# Reshaping a nanobody against a Colwellia ribosomal subunit interface protein

The surface we are looking at belongs to the ribosomal subunit interface protein from Colwellia: two helices, with a short strand and a loop alongside. The binder was a nanobody of 121 residues, numbered sequentially along its chain rather than by an antibody scheme.

The target: MMVTTTFRHKTQDYQLKSYVNKIVENLTFYTDLINCIQVTFETDSCRKGNAKYGCHISIHLLGKKNIDIKVISNYARDAFDLAFNQLSNRLKNSVRHKKIADHS

The starting nanobody: QVQLVESGGGLVQAGGSLRLSCAASGFDFPRVNVRWYRQAPGKEREWVAAIFFVFNSTYYADSVKGRFTISRDNAKNTVYLQMNSLKPEDTAVYYCNVLQEINSYSVSSYWGQGTQVTVSA

Predicted structure:
Amino acid sequence: MMVTTTFRHKTQDYQLKSYVNKIVENLTFYTDLINCIQVTFETDSCRKGNAKYGCHISIHLLGKKNIDIKVISNYARDAFDLAFNQLSNRLKNSVRHKKIADHS
Amino acid sequence: QVQLVESGGGLVQAGGSLRLSCAASGFDFPRVNVRWYRQAPGKEREWVAAIFFVFNSTYYADSVKGRFTISRDNAKNTVYLQMNSLKPEDTAVYYCNVLQEINSYSVSSYWGQGTQVTVSA
């Protein structure tokens, strides 16, 4: 499984990158179908200094439809957490329906 | 209406243990993620641990992995941080942080007031 984390805003956030990588890599405990995960952070165009951060998680699955999730928040870590919850929920339903039931 | 109360901080000798609690009210607790952060004087707030509800999965910063354990009790709407083998560098104010989905694309972040942990040499 390959994991990439990209920042499109001005400054790299190494603490956020470390946080993201640790959380995303744990998905291997729930499925072997993940080919790669791309996490991209963007600063959304905002008016009057109310910057928003976008988090896009793209997951490429072997033999299944890819999943793309995009969330916007005032804080990048919050955008990631919501995007990851949505991704996890879709994987949990897929894994429970096909893989976890076979192995549990 | 929402409320987060951290407790369990204090003074402890190096090598000792403490258990922090984060009591959450006004949330749909089984459907929230909880994160612990800490901030030492003159330093940026740093992430320590998280518990995510979907897989009930737990995550730790490298500096605390193997020493700290996050858990939750849905009956008490409480998250715990068990801190073992404490070191002077663990001295900080510890904050719990709860993330609540407002709608499909919007999220709110809530912080407690913090609890002081002091580890003496």

Structures and outcomes alike were computed rather than measured, with each change judged by how well a predicted interface held together.

At the start, the nanobody's CDR2 residues F52 to F55 lay against the target's helices, around I23, Y30 and the stretch from D81 to K92. Its R35 formed salt bridges with target D78 and D81, and CDR3 covered target D78 and L82. Each round mutated the best design so far, which we will call the template.

## Round 1: N56D, S104A, Y105R

With N56D, S104A and Y105R, the predicted affinity class was essentially unaltered. Position 56 had no steady contact either way. In CDR3, A104 kept the hydrogen bond to target Q86, which used the backbone and needed no serine hydroxyl. Y105 had only grazed the target strand, whereas R105 bonded backbone to backbone with its I72. That was not enough to replace the template.

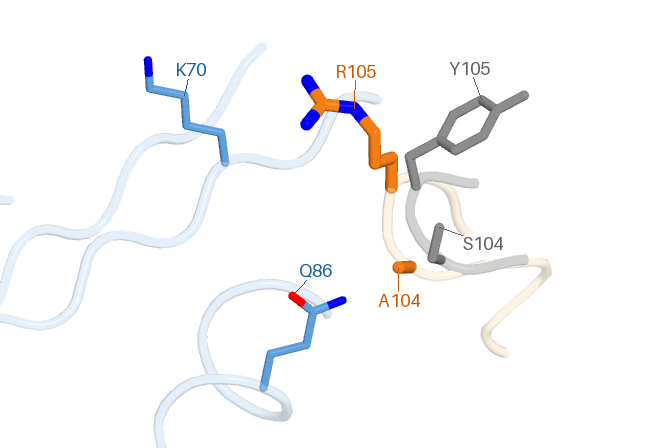
Y105R and S104A near target K70 and Q86, with old side chains in gray, new ones in orange and target residues in blue. Only one of the repeated predictions is pictured each time, with dashes for its possible hydrogen bonds; the text counts only contacts that most of the models share.

## Round 2: F55Y, L99F, V107L

The predicted affinity conferred by F55Y, L99F and V107L trailed the template's by a wide margin. F55 had rested on target Y30, S88 and K92, while L99 and V107 in CDR3 covered target D78, D81 and L82 between them. All three side chains grew, so crowding is plausible, but the model found no convincing pose to inspect.

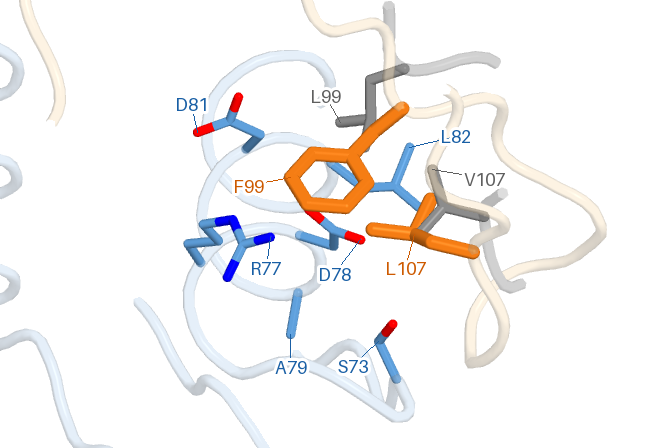
V107L and L99F, superposed on the template's pose, near target D78, D81 and L82.

## Round 3: N33Q, V54S, F55I

Swapping in N33Q, V54S and F55I left a much weaker predicted binder, with no reliable placement. N33 in CDR1 had hydrogen-bonded to target N85, and glutamine may have been too long for that. Serine and isoleucine also offered less nonpolar surface where V54 and F55 had met target S88 and K92.

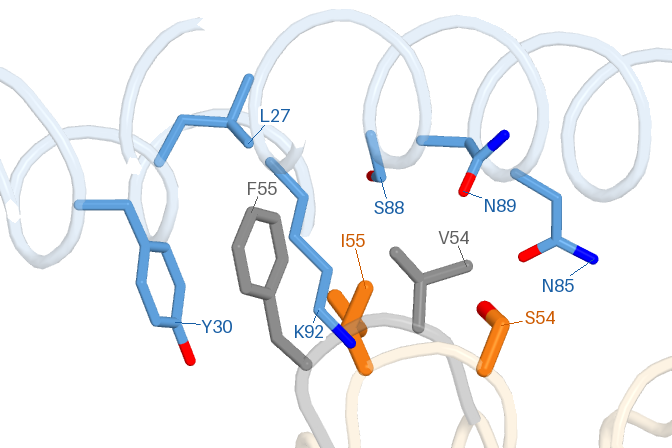
F55I and V54S, superposed on the template's pose, near target Y30, S88 and K92.

## Round 4: R35H, F52A, F55I

For R35H, F52A and F55I, predicted affinity was severely compromised, and the pose became uncertain. Histidine, shorter and mostly neutral, could hardly replace arginine's salt bridges to target D78 and D81. Alanine removed the ring that had covered target I23 and F84. Either loss could have mattered, as could the change at 55.

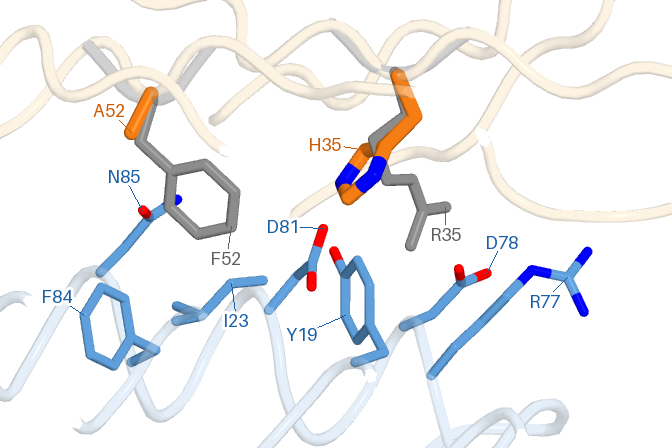
R35H and F52A, superposed on the template's pose, near target I23, D78, D81 and F84.

## Round 5: V54E, Y105W

The modelled affinity with V54E and Y105W fell short of the template's. You might expect glutamate to pair with target K92, but valine had been nestled against S88, N89 and K92, where burying a charge could be costly. Tryptophan meanwhile added bulk beside the target strand. No dependable pose emerged to separate these possibilities.

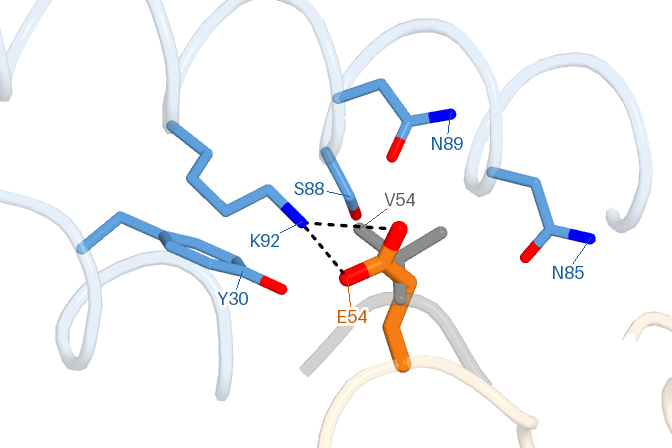
V54E beside target S88, N89 and K92.

## Round 6: F53T, S109Y

Introducing F53T and S109Y made the nanobody a far weaker binder in the prediction. F53 had leaned on target N85, and S109 in CDR3 had just brushed target D78. The model could no longer settle on a pose. Perhaps tyrosine was too large beside D78, or threonine changed the shape of CDR2.

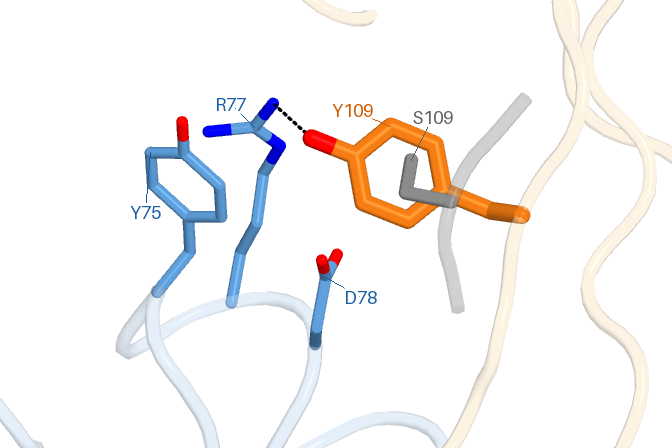
S109Y near target Y75, R77 and D78.

## Round 7: V54D, F55Q, Y59K

With V54D, F55Q and Y59K, the expected affinity dropped sharply, and no trustworthy pose remained. Three side chains that had packed against the helices became charged or polar at once. Y59 had covered target I23 and N26, and a lysine there might also have been repelled by target K22.

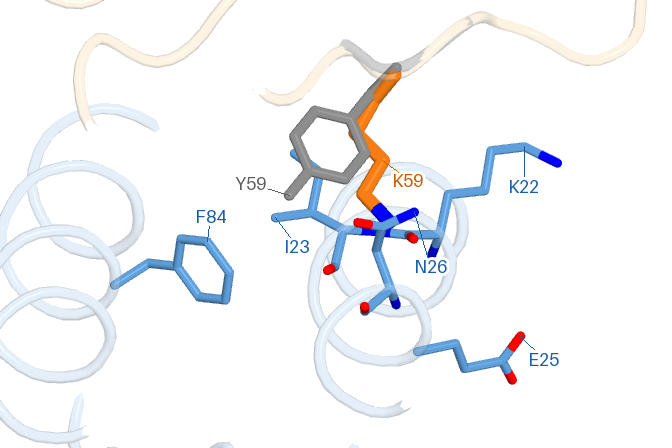
Y59K, superposed on the template's pose, near target K22, I23 and N26.

## Round 8: N33Q, F55Y, Y105W

The affinity predicted for N33Q, F55Y and Y105W lay far below the template's, again without a credible pose. These mutations enlarged side chains facing target N85, Y30 and the strand, respectively. Each had appeared in an earlier setback, but never alone, so we cannot assign the blame.

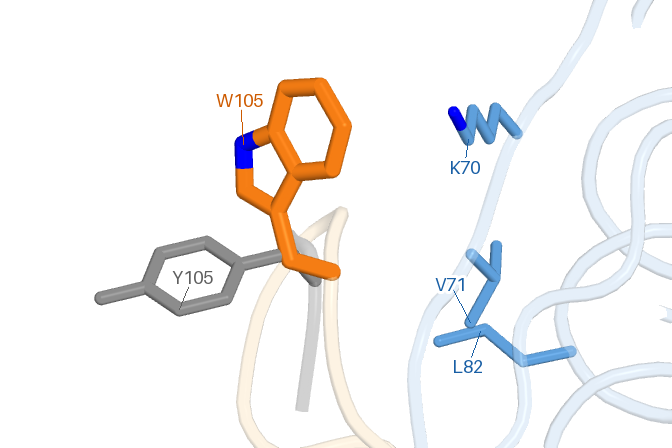
Y105W, superposed on the template's pose, near target K70, V71 and L82.

## Round 9: Y105R, V107A

Swapping in Y105R and V107A gave a stronger predicted binder, which became the template. R105 again bonded to the backbone of target I72. A107 gave up valine's packing on target D78 and kept L82, while its backbone formed hydrogen bonds with target I72 and S73.

The smaller side chain may have let CDR3 lie closer to the strand. Y105R had brought no gain in round 1, which points toward V107A or the pairing, although alanine was never tested alone.

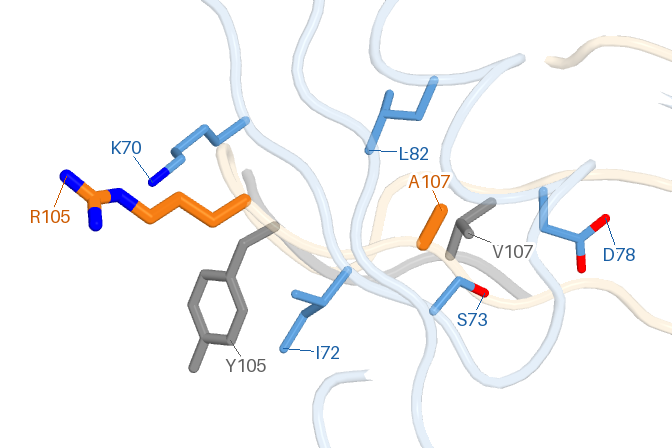
V107A and Y105R near target I72, S73 and L82.

## Round 10: F53P, N103T, S106T

With F53P, N103T and S106T, the predicted affinity class improved, and all three were carried forward. Proline still lay against target N85, and both threonines touched the target as lightly as their predecessors. The gains were elsewhere: nanobody S57 hydrogen-bonded to target N26, and Y59 and the backbone of Y60 reached target K22, though F55 left S88. Proline restricts the backbone and may have reset CDR2, but that is an inference.

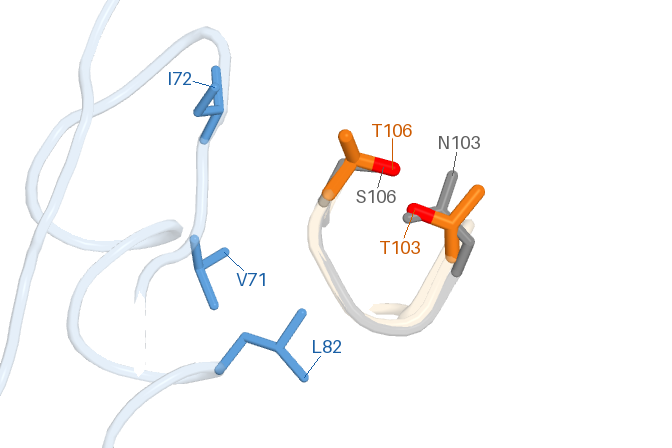
S106T and N103T near target V71, I72 and L82.

## Round 11: V54T, F55E, S104Q

The computed affinity conferred by V54T, F55E and S104Q roughly equalled the template's. Threonine, shaped much like valine, stayed on target S88 and hydrogen-bonded to N89. E55 still met target Y30 and formed a salt bridge with K92, while Q104 kept the backbone bond to Q86. Losing the S57 bond to target N26 may have offset these additions. The template stayed.

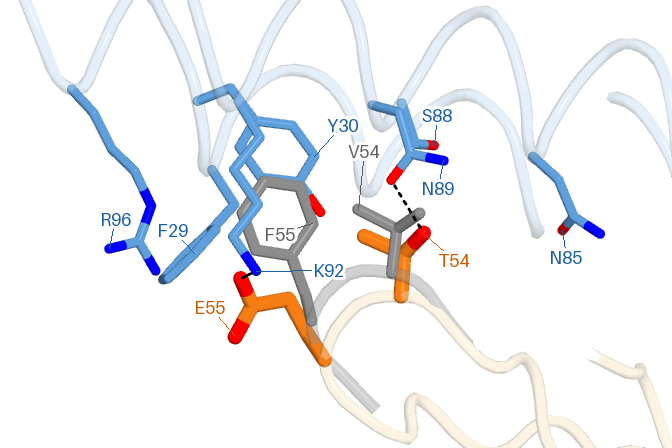
V54T and F55E near target Y30, S88, N89 and K92.

## Round 12: F52L, F55Y, T106Y

Bringing in F52L, F55Y and T106Y left an about equally good predicted binder, and none was kept. Leucine held target I23 but no longer reached D81 or F84, and Y55 slipped off Y30 and K92 to graze F29. In CDR3, Y106 settled onto target I72 and S73. Better packing on the strand may have balanced poorer packing on the helices.

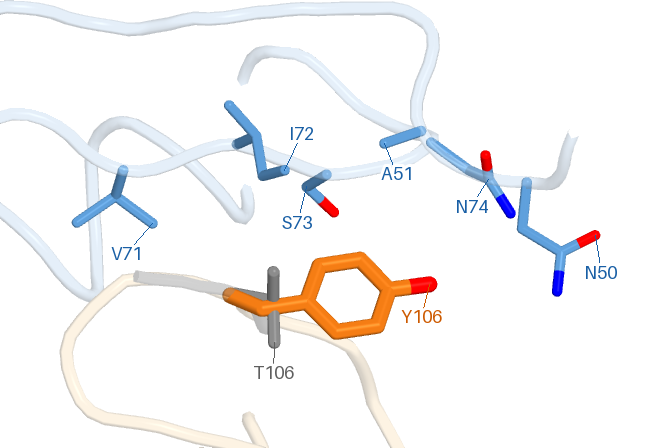
T106Y near target V71, I72 and S73.

## Round 13: P53V, S109P

For P53V and S109P, predicted affinity was badly compromised, and the model lost its hold on the pose. The template's S109 hydrogen-bonded to target D78, and proline has neither a hydroxyl nor a backbone NH to donate. Valine also removed the proline lying against target N85. As in round 6, positions 53 and 109 changed together, so their effects stayed entangled.

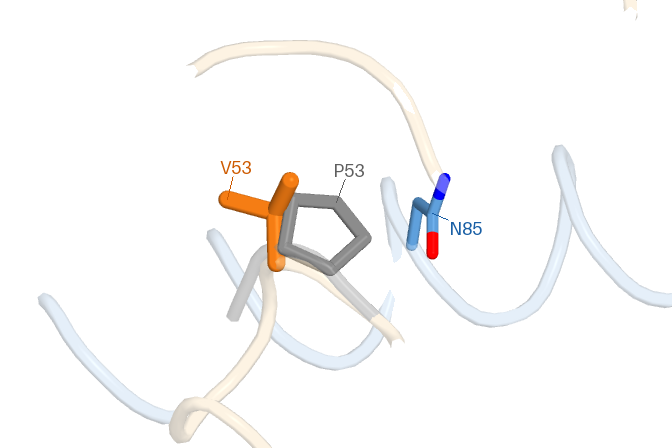
P53V, superposed on the template's pose, beside target N85.

## Round 14: F55Q, T106S

The expected affinity with F55Q and T106S about matched that of the template, which was retained. Glutamine lay on target F29 and Y30 and gave up K92, while serine skimmed the strand as threonine had. Together with round 11, this suggested that position 55 did not need a ring, at least in this template.

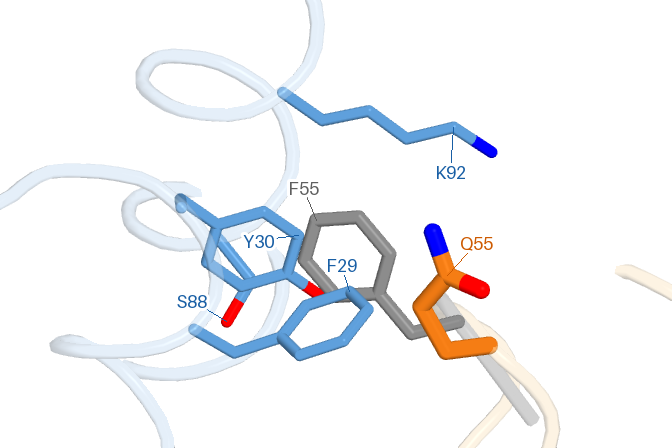
F55Q near target F29, Y30, S88 and K92.

## Round 15: V34L, Y59H, S108R

Swapping in V34L, Y59H and S108R produced a stronger binder by prediction, and it became the template. Histidine kept tyrosine's packing on target I23 and N26 but lost the K22 contact and the hydrogen bond to N26. Nanobody F55 returned to target S88. Neither L34 in CDR1 nor R108 in CDR3 steadily touched the target. The contacts do not readily explain this gain.

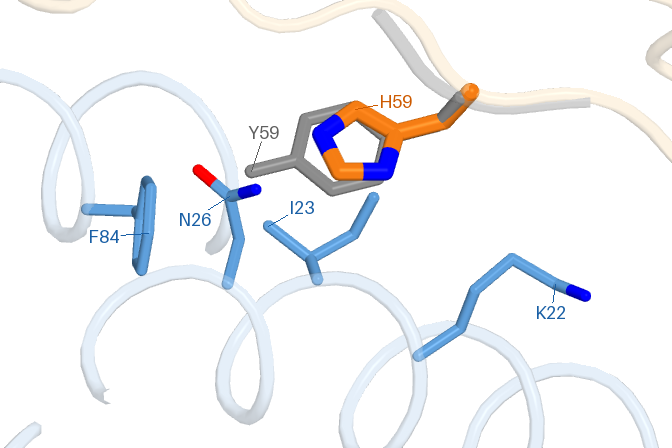
Y59H near target K22, I23, N26 and F84.

## Round 16: F52S, F55Y, T106L

With F52S, F55Y and T106L, the modelled affinity fell steeply, and no secure pose was found. Round 12 had tolerated tyrosine at 55 and a large residue at 106, so suspicion falls on F52S. Serine, like alanine before it, would leave target I23 and F84 poorly covered, though neither was tested alone.

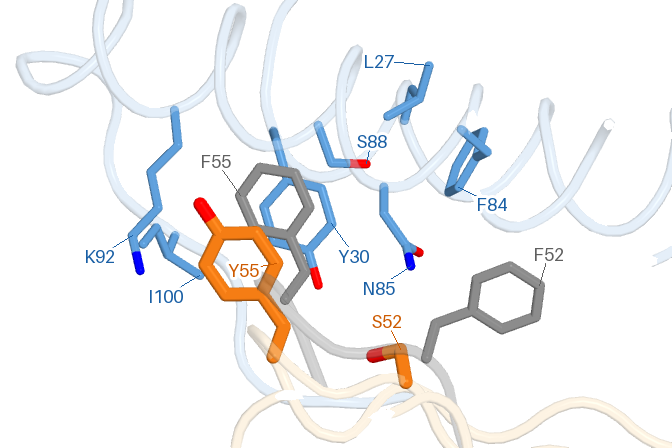
F55Y and F52S, superposed on the template's pose, near target Y30, F84 and K92.

## Round 17: V54I, S57N, S109G

The predicted affinity conferred by V54I, S57N and S109G trailed the template's. Isoleucine kept valine's contacts with target S88, N89 and K92, and N57 gained packing and a hydrogen bond on target Y30. Glycine, however, lost the hydrogen bond to target D78. That loss, or the flexibility glycine adds to CDR3, may have outweighed the new contacts.

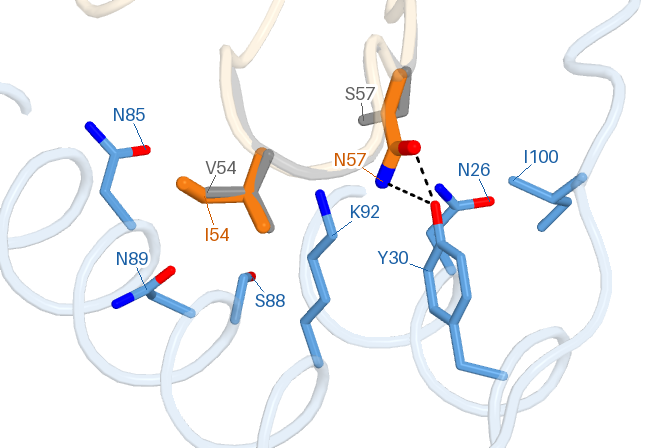
V54I and S57N near target N26, Y30, S88, N89 and K92.

## The resulting nanobody

The best design was the template from round 15, carrying V34L, F53P, Y59H, N103T, Y105R, S106T, V107A and S108R. Its predicted binding was far better than the starting nanobody's, with a confidently modelled interface.

Its sequence: QVQLVESGGGLVQAGGSLRLSCAASGFDFPRVNLRWYRQAPGKEREWVAAIFPVFNSTHYADSVKGRFTISRDNAKNTVYLQMNSLKPEDTAVYYCNVLQEITSRTARSYWGQGTQVTVSA

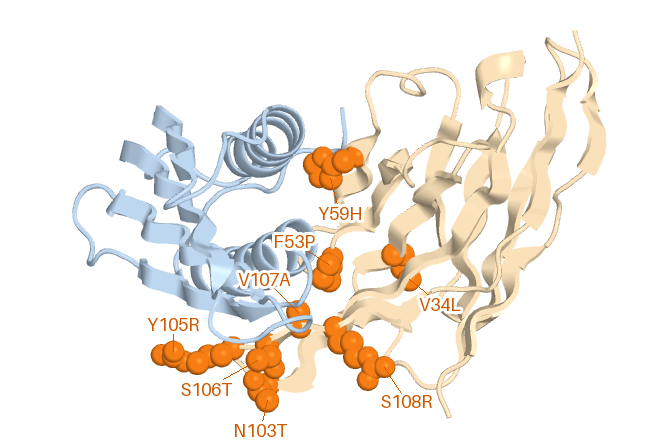
The final complex, with the target in pale blue, the nanobody in pale orange and the side chains that differ from the start as orange spheres.

## What this target wants

Because mutations always came in groups, these are preferences drawn from combinations. On the helices, the predictions favored a sizeable hydrophobic residue at nanobody position 52, over target I23 and F84, and a compact branched one at 54, against S88 and N89. They favored proline at 53, and a ring at 59 over target I23 and N26. Position 55 accepted phenylalanine, glutamate or glutamine.

Every well-ranked design kept nanobody R35 for the target's acidic D78 and D81, N33 for target N85, and L99 beside those aspartates. In the framework, W47 lay on target Y19 and D62 paired with target K22, although neither was varied.

In CDR3, the predictions favored backbone hydrogen bonds to the target strand at I72 and S73, seen with arginine at 105 and alanine at 107, along with a serine at 109 to bond with target D78. Positions 104 and 106 accepted varied side chains.

The predictions disfavored combinations with a tiny residue at 52, an acid at 54, glutamine at 33, tryptophan at 105, added bulk at 99 and 107, or any of the replacements tried for S109.